# A minibinder interface on a fucolectin domain

The binder covers a surface of loops and short helical segments on the target, a fucolectin tachylectin-4 pentraxin-1 domain-containing protein from Euteleostomi. This patch combines aromatic side chains, a pair of adjacent cysteines and charges of both signs. All structures and outcomes described here are computed, not measured by experiment.

Target sequence: QNNVALKGTATQSSKRDQLGVPEHAINGNKNSGYLSCTHTGHGTGPWWRVDLQQPYRISAVVITNRGDCCWERLRGAEIYIGNSLEKNGTLNPRCASISSVAKGSTDSYCCNQLVGRYITIAIPTREEYLTLCEVEVYGGLVGSSC

Starting design, a minibinder of 94 residues: GAKIEEFSDNIYIEYDISPKEAIKILKEKIDDEAFKKIKKVLEKVEKEYGKNVKVRLMIIIDKDSDGGTAIVIVFDENGNVVKAVKRKIKVKNR

Backbone model:
Amino acid sequence: QNNVALKGTATQSSKRDQLGVPEHAINGNKNSGYLSCTHTGHGTGPWWRVDLQQPYRISAVVITNRGDCCWERLRGAEIYIGNSLEKNGTLNPRCASISSVAKGSTDSYCCNQLVGRYITIAIPTREEYLTLCEVEVYGGLVGSSC
Amino acid sequence: GAKIEEFSDNIYIEYDISPKEAIKILKEKIDDEAFKKIKKVLEKVEKEYGKNVKVRLMIIIDKDSDGGTAIVIVFDENGNVVKAVKRKIKVKNR
């Protein structure tokens, strides 16, 4: 399966500055240092989202965390997959919760063949920065399996 | 002031300051080799973009060693990033 996020369009709730653009998570660069990652501003319920341009049956989402500092900030983030932009994509079905975080780790989440055009990662209800160094999305056109 | 956040494996310190103040803090906190290299960058940026530039200085201190990372981002008067550098450091007075 191919990483379908590479051709997608990324957005996020806010920007810490001009360096942490949402596209950093889907550019194929898994460097885990500050300058190669996305960075939202500090706020409640920060989110990042990729639009895959069409629905896919999603087998896995793979996330590379920050490795130079602050990797604990990702704890409790949620991965949502679906076709809705309601509540910035967080009303879509949940693929997984991120409960274990490690320095610069790349972790895979099996998404149980959820179908979606939008992959949203958010830290619900908590004030935080959301930082993602790479988000890979593996899936096929409707009809594939995990 | 500094903004300080403690994590399990490191201490994060962030300053929003002038180049002159950043140089002063770096001289006090990091090894001379890294200090001299970052100082040259800040002096060049100040010369090129003027004294009204702002610096976000992020010092990341490893709890289990004398090592760390400095990240320096320089903004012009309009908030545009004009320079960013990241450098491994050793921390003084730990």
């Amino acid at each position: 399966q191919n990483n379908v996020a590479l051709k997608g369009t990324a957005t996020q709730s806010s920007k810490r500055d001009q360096l942490g653009v949402p596209e950093h998570a889907i550019n194929g660069n898994k460097n885990s240092g500050y300058l190669s990652c996305t960075h939202t501003g500090h706020g409640t319920g920060p989110w990042w989202r990729v639009d895959l341009q069409q629905p896919y049956r999603i087998s896995a989402v793979v996330i590379t965390n920050r490795g130079d500092c602050c990797w604990e900030r990702l704890r409790g983030a949620e991965i949502y997959i679906g076709n809705s932009l309601e509540k910035n994509g967080t009303l879509n079905p949940r693929c997984a919760s991120i409960s274990s975080v490690a320095k610069g780790s790349t972790d895979s989440y099996c998404c149980n063949q959820l179908v979606g055009r939008y992959i949203t990662i958010a830290i619900p209800t908590r004030e935080e920065y959301l930082t993602l160094c790479e988000v890979e999305v593996y899936g096929g056109l409707v009809g594939s399996s995990c | 002031g500094a903004k300080i956040e403690e994590f399990s494996d490191n201490i994060y310190i962030e300053y929003d300051i002038s180049p002159k103040e950043a140089i002063k803090i770096l001289k006090e906190k990091i090894d001379d080799e890294a200090f001299k290299k970052i100082k040259k960058v800040l002096e060049k940026v100040e010369k090129e973009y003027g004294k009204n530039v702002k610096v976000r200085l992020m010092i990341i201190i490893d709890k289990d060693s004398d090592g760390g990372t400095a990240i320096v981002i320089v903004f012009d008067e309009n908030g545009n990033v004009v320079k960013a550098v990241k450098r491994k450091i050793k921390v003084k007075n730990r």

The binder's strands lie across target Arg16 to Leu19, Tyr34 and Asp68, while the loop between its first two strands meets target Cys69 to Arg73. Each design makes one mutation in the current lead, the best binder so far, which is initially the starting design.

## The central strands

M58Q replaces binder Met58, which rests against target Tyr34 from strand 3. Predicted affinity for the target worsens, and the mutation is dropped. Gln58 still touches the tyrosine and adds a hydrogen bond to it, but that bond probably does not repay the cost of taking a polar amide out of water.

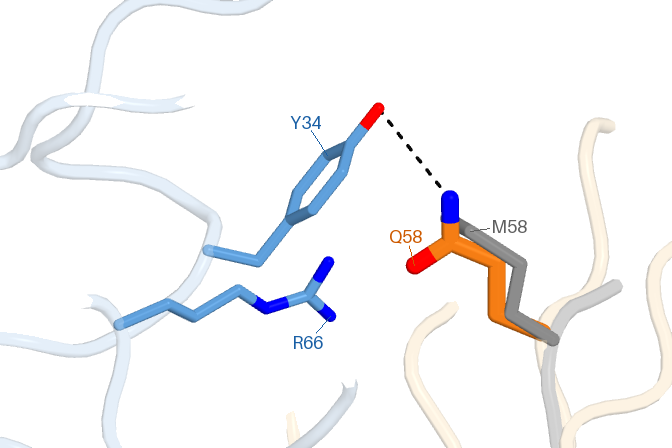
M58Q is shown with target Tyr34 and Arg66, with the old side chain in gray, the new one in orange and target residues in blue. The close-ups each come from a single predicted structure, whose polar contacts are dashed; the text follows the consensus of the predictions, so the two can differ.

R56N changes binder Arg56 on the same strand, which forms a salt bridge with target Asp17 and lies near the like charge of target Arg16. Against the current lead, the predicted outcome is a large loss. The variant has no reliable bound arrangement. Asparagine is short and neutral, so the salt bridge may be worth more than any relief from repulsion.

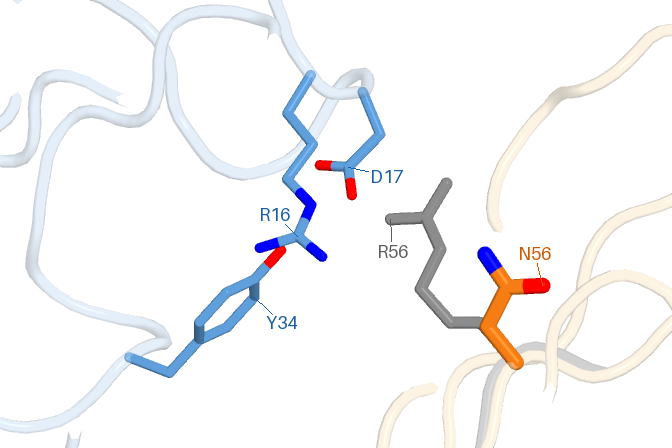
R56N is overlaid on the earlier design's pose, with target Arg16, Asp17 and Tyr34.

D16N removes the charge of binder Asp16, a strand 2 residue with no consistent target contact. The computed effect on binding is strongly unfavorable. The binder can no longer be placed with confidence, a result the contacts do not explain.

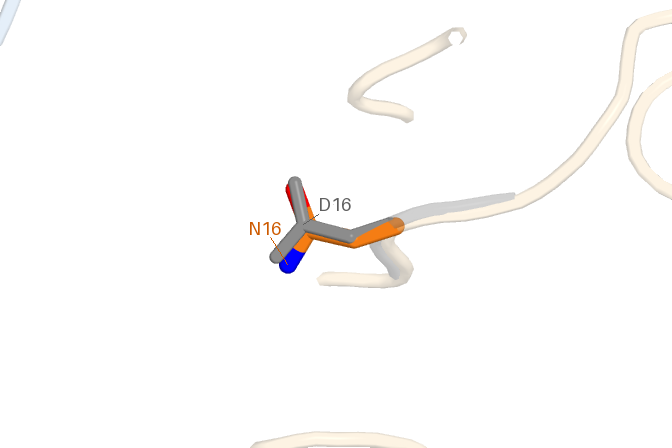
D16N is overlaid on the earlier design's pose, with no target residue near enough to draw.

I73R puts arginine in place of binder Ile73, which sits on strand 4 against target Leu19 and Tyr34. This sequence is predicted to bind much more loosely. No dependable complex emerges, plausibly because a long, charged side chain fits poorly against these largely nonpolar neighbors.

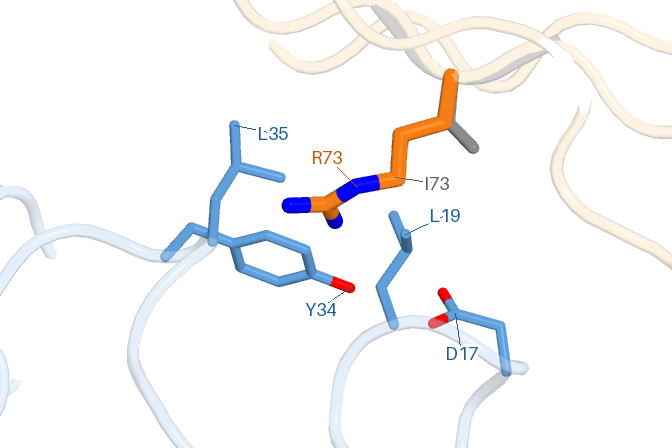
I73R is overlaid on the earlier design's pose, with target Asp17, Leu19, Tyr34 and Leu35.

I60K alters binder Ile60, a strand 3 contact for target Cys69. Modelled affinity falls. Lys60 still reaches the cysteine, but binder Phe7 loses its contact with target Cys69, and binder Asp9 separates from target Trp71. A charge in place of the compact hydrophobic group appears to disturb how the nearby loop sits.

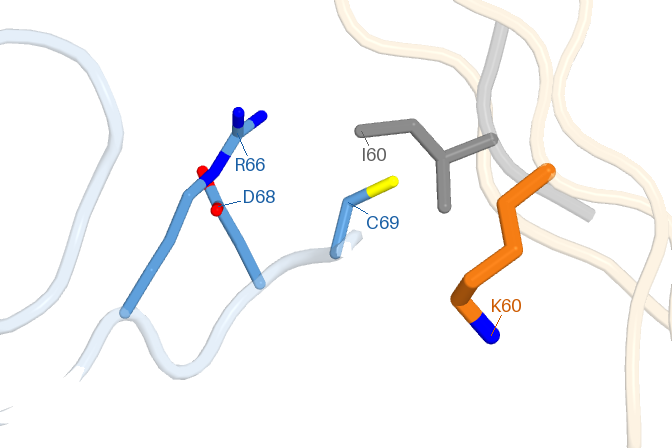
I60K is shown with target Arg66, Asp68 and Cys69.

I71A shortens binder Ile71, which leans on target Tyr34 from strand 4. The computed result is a large loss, and the starting design remains the current lead. The variant's position on the target is uncertain. Alanine probably leaves a gap in the nonpolar surface that receives the tyrosine ring.

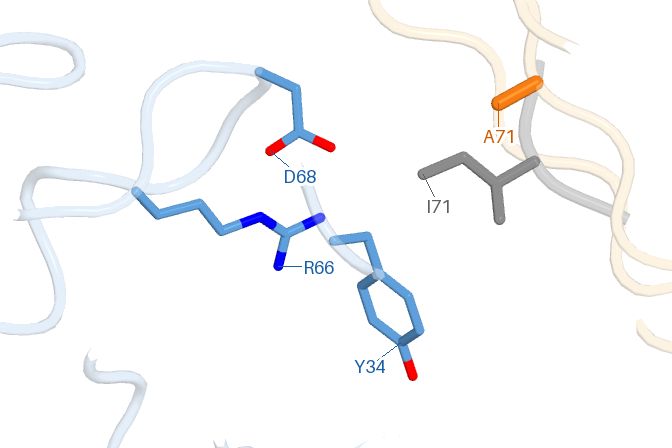
I71A is shown with target Tyr34, Arg66 and Asp68.

## Around the target's cysteine pair

D9S exchanges binder Asp9, a loop residue lying against target Trp71, for serine. The predicted effect is about neutral, and the mutation is not kept. Ser9 also touches the tryptophan, suggesting that this contact does not require a negative charge.

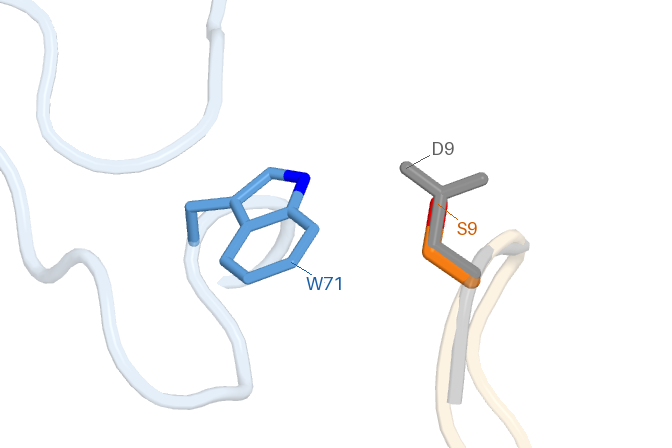
D9S is shown with target Trp71.

T69W enlarges binder Thr69, which makes no lasting contact with the target from its place on strand 4. The sequence containing it is predicted to bind more tightly and becomes the current lead. Trp69 lies against target Asp68. The broad indole ring likely spans a space that threonine cannot, extending the interface.

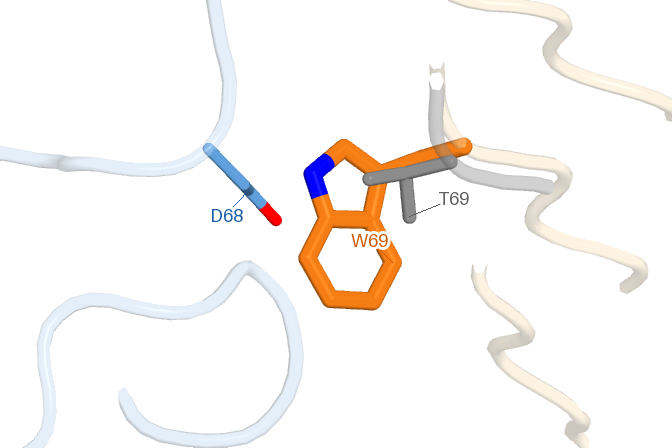
T69W is shown with target Asp68.

N10Q lengthens binder Asn10 on strand 2, which only grazes target Asp68, Cys69, Cys70 and Trp71. Predicted affinity is roughly maintained, so the current lead keeps asparagine. Gln10 hydrogen-bonds to the backbone of target Asp68 and Cys70 and touches target Trp71, while binder Asp9 loses its contact with that ring. The gains may be offset by this loss and by the cost of immobilizing a longer polar side chain.

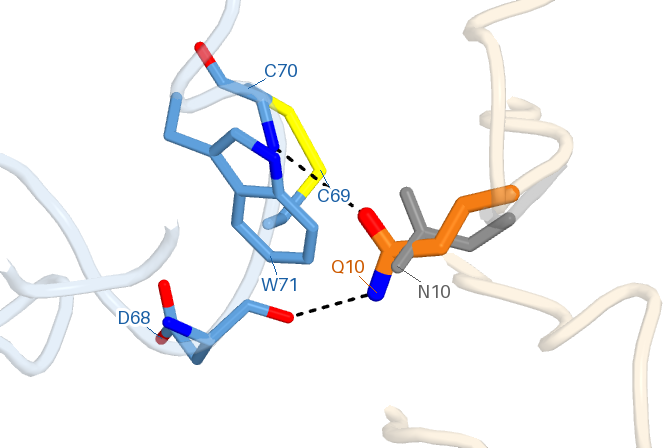
N10Q is shown with target Asp68, Cys69, Cys70 and Trp71.

F7M replaces binder Phe7, whose ring extends from the loop to target Cys69, Cys70, Glu72 and Arg73. Relative to the current lead, the modelled outcome is a loss. Met7 retains only target Cys70, although binder Ala84 gains a contact with target Leu19 elsewhere. A slender, flexible chain seems unable to cover this patch as a flat ring does.

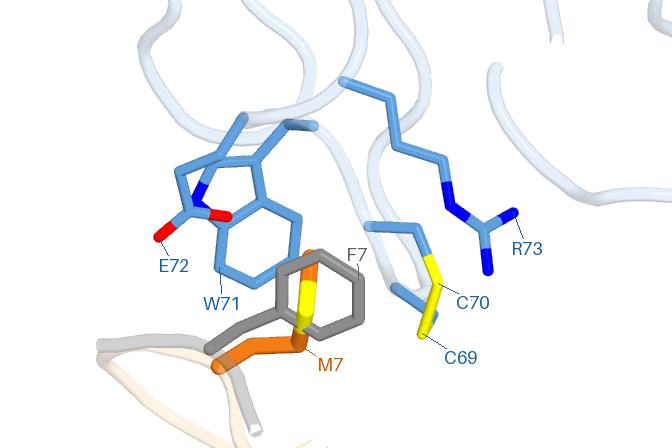
F7M is shown with target Cys69, Cys70, Trp71, Glu72 and Arg73.

S8H changes the next loop residue, binder Ser8, which hydrogen-bonds to target Glu72 through both backbone and side chain. The prediction for binding is strongly unfavorable. His8 preserves only the backbone bond. The small hydroxyl is probably well placed to meet the carboxylate, in a geometry the bulkier imidazole cannot match.

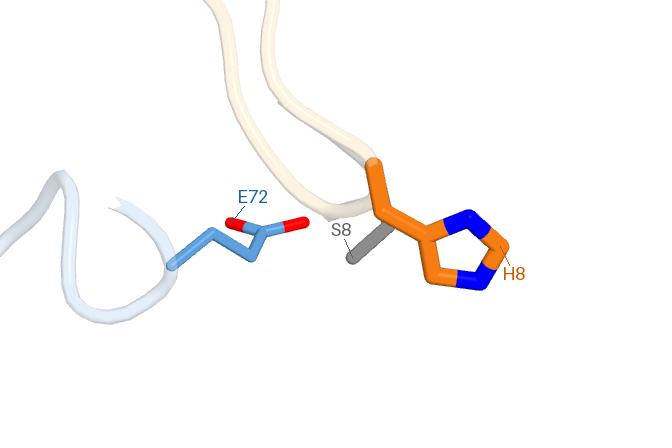
S8H is shown with target Glu72.

Y12N removes the ring of binder Tyr12, a strand 2 residue that hydrogen-bonds to target Arg16 and touches target Cys69 and Cys70. The resulting sequence is expected to bind far more loosely. It yields no trustworthy bound structure. Asparagine is presumably too short to reach the arginine or cover the cysteines.

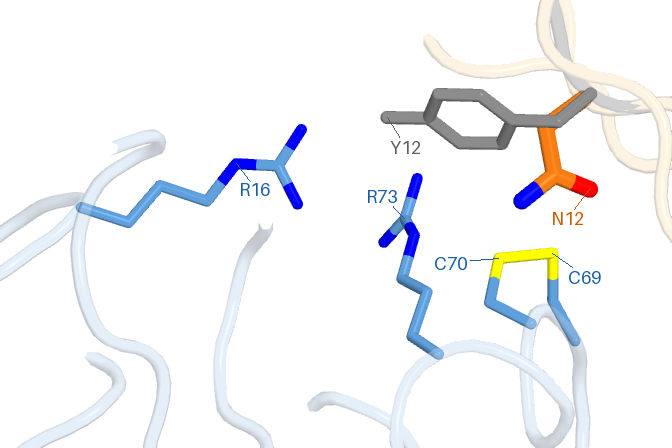
Y12N is overlaid on the earlier design's pose, with target Arg16, Cys69, Cys70 and Arg73.

N10Y introduces a ring at binder Asn10, which lightly brushes target Asp68 through Trp71. Predicted affinity worsens sharply. The binder's placement becomes unreliable, so new contacts cannot be assigned. Since glutamine is tolerated here, the rigid bulk of tyrosine may be what prevents a close fit.

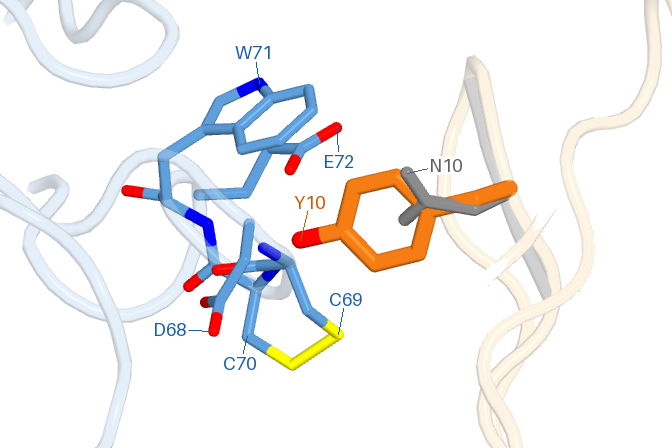
N10Y is overlaid on the earlier design's pose, with target Asp68 through Glu72.

D9V substitutes valine for binder Asp9, the loop residue beside target Trp71. The computed outcome is a large loss, leaving T69W as the only mutation in the current lead. No well-defined binding mode is found. Serine's tolerance argues against lost charge as the cause, and the branched, nonpolar valine may instead disfavor the loop's shape.

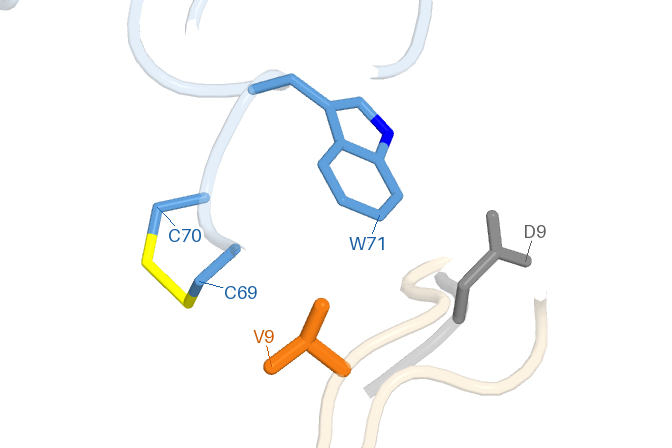
D9V is overlaid on the earlier design's pose, with target Cys69, Cys70 and Trp71.

## Strands 4 and 5 near target Tyr34

K86E reverses the charge of binder Lys86 on strand 5, which touches target Asp68 and forms a salt bridge with it. The predicted effect is favorable, and this design, which also carries T69W, becomes the current lead. Glu86 lies against target Gly33, Leu35 and Asp68 and hydrogen-bonds to the backbone of target Tyr34. Elsewhere, binder Asn10, Ile60 and Val81 gain contacts with target Cys69, Asp68 and Gln18, respectively. The backbone bond and wider packing apparently outweigh both the lost salt bridge and the like charge now close to target Asp68.

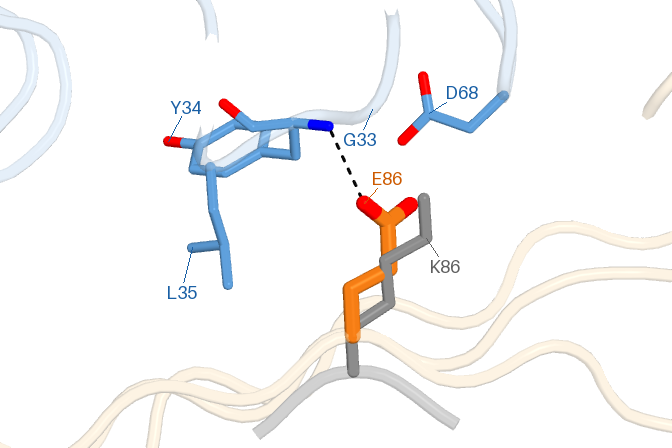
K86E is shown with target Gly33, Tyr34, Leu35 and Asp68.

I73R, now made in this current lead, again replaces the binder isoleucine that contacts target Leu19 and Tyr34. The sequence is predicted to bind much more loosely and is not carried forward. As before, no reliable complex results, which supports the inference that this nonpolar site accommodates arginine poorly.

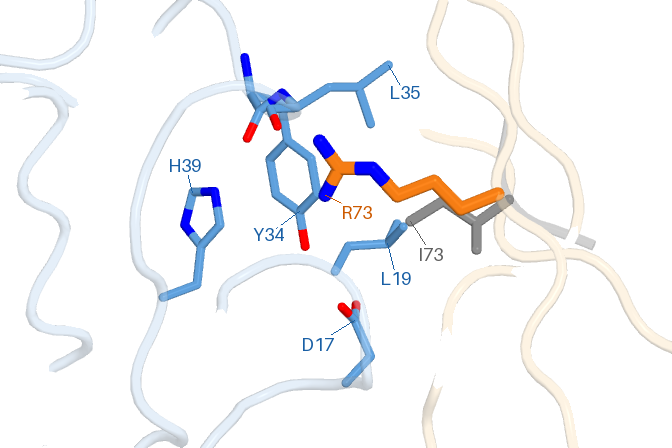
I73R is overlaid on the earlier design's pose, with target Asp17, Leu19, Tyr34, Leu35 and His39.

## The interface as a whole

The best design combines T69W and K86E. Its modelled interface is confident, and it is predicted to bind far better than the starting design.

Final sequence: GAKIEEFSDNIYIEYDISPKEAIKILKEKIDDEAFKKIKKVLEKVEKEYGKNVKVRLMIIIDKDSDGGWAIVIVFDENGNVVKAVERKIKVKNR

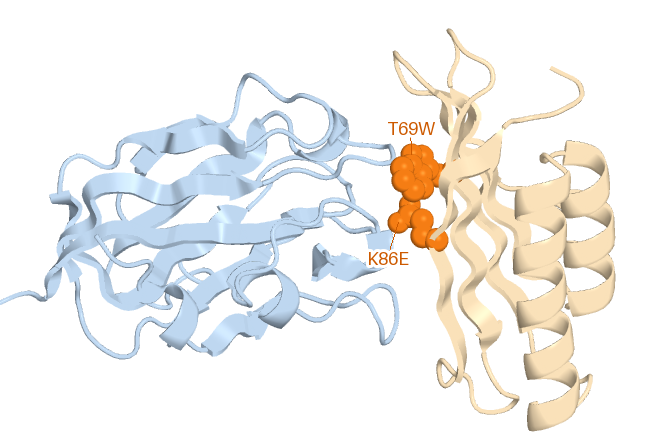
The final complex is shown with the target in pale blue, the binder in pale orange and the side chains that differ from the start as orange spheres.

The predictions favor a nonpolar center on the binder: Met58, Ile71 and Ile73 against target Tyr34, and Ile60 against target Cys69. Near the cysteines they favor aromatic rings at binder positions 7 and 12, with Tyr12 bonding to target Arg16. The preferred polar contacts include a small hydroxyl at binder position 8 for target Glu72 and a long, positive side chain at position 56 for target Asp17. Beside target Asp68, the binder does better in the models with a large aromatic at position 69 and with a glutamate at position 86 that reaches the target backbone.

The predictions disfavor shrinking the nonpolar center or adding polar or charged groups to it, even where a hydrogen bond results. They also disfavor histidine at binder position 8, valine at 9, tyrosine at 10 and, for unclear reasons, asparagine at 16. Positions 9 and 10 tolerate modest polar substitutions without predicted gain, so the models favor keeping both polar and limited in bulk.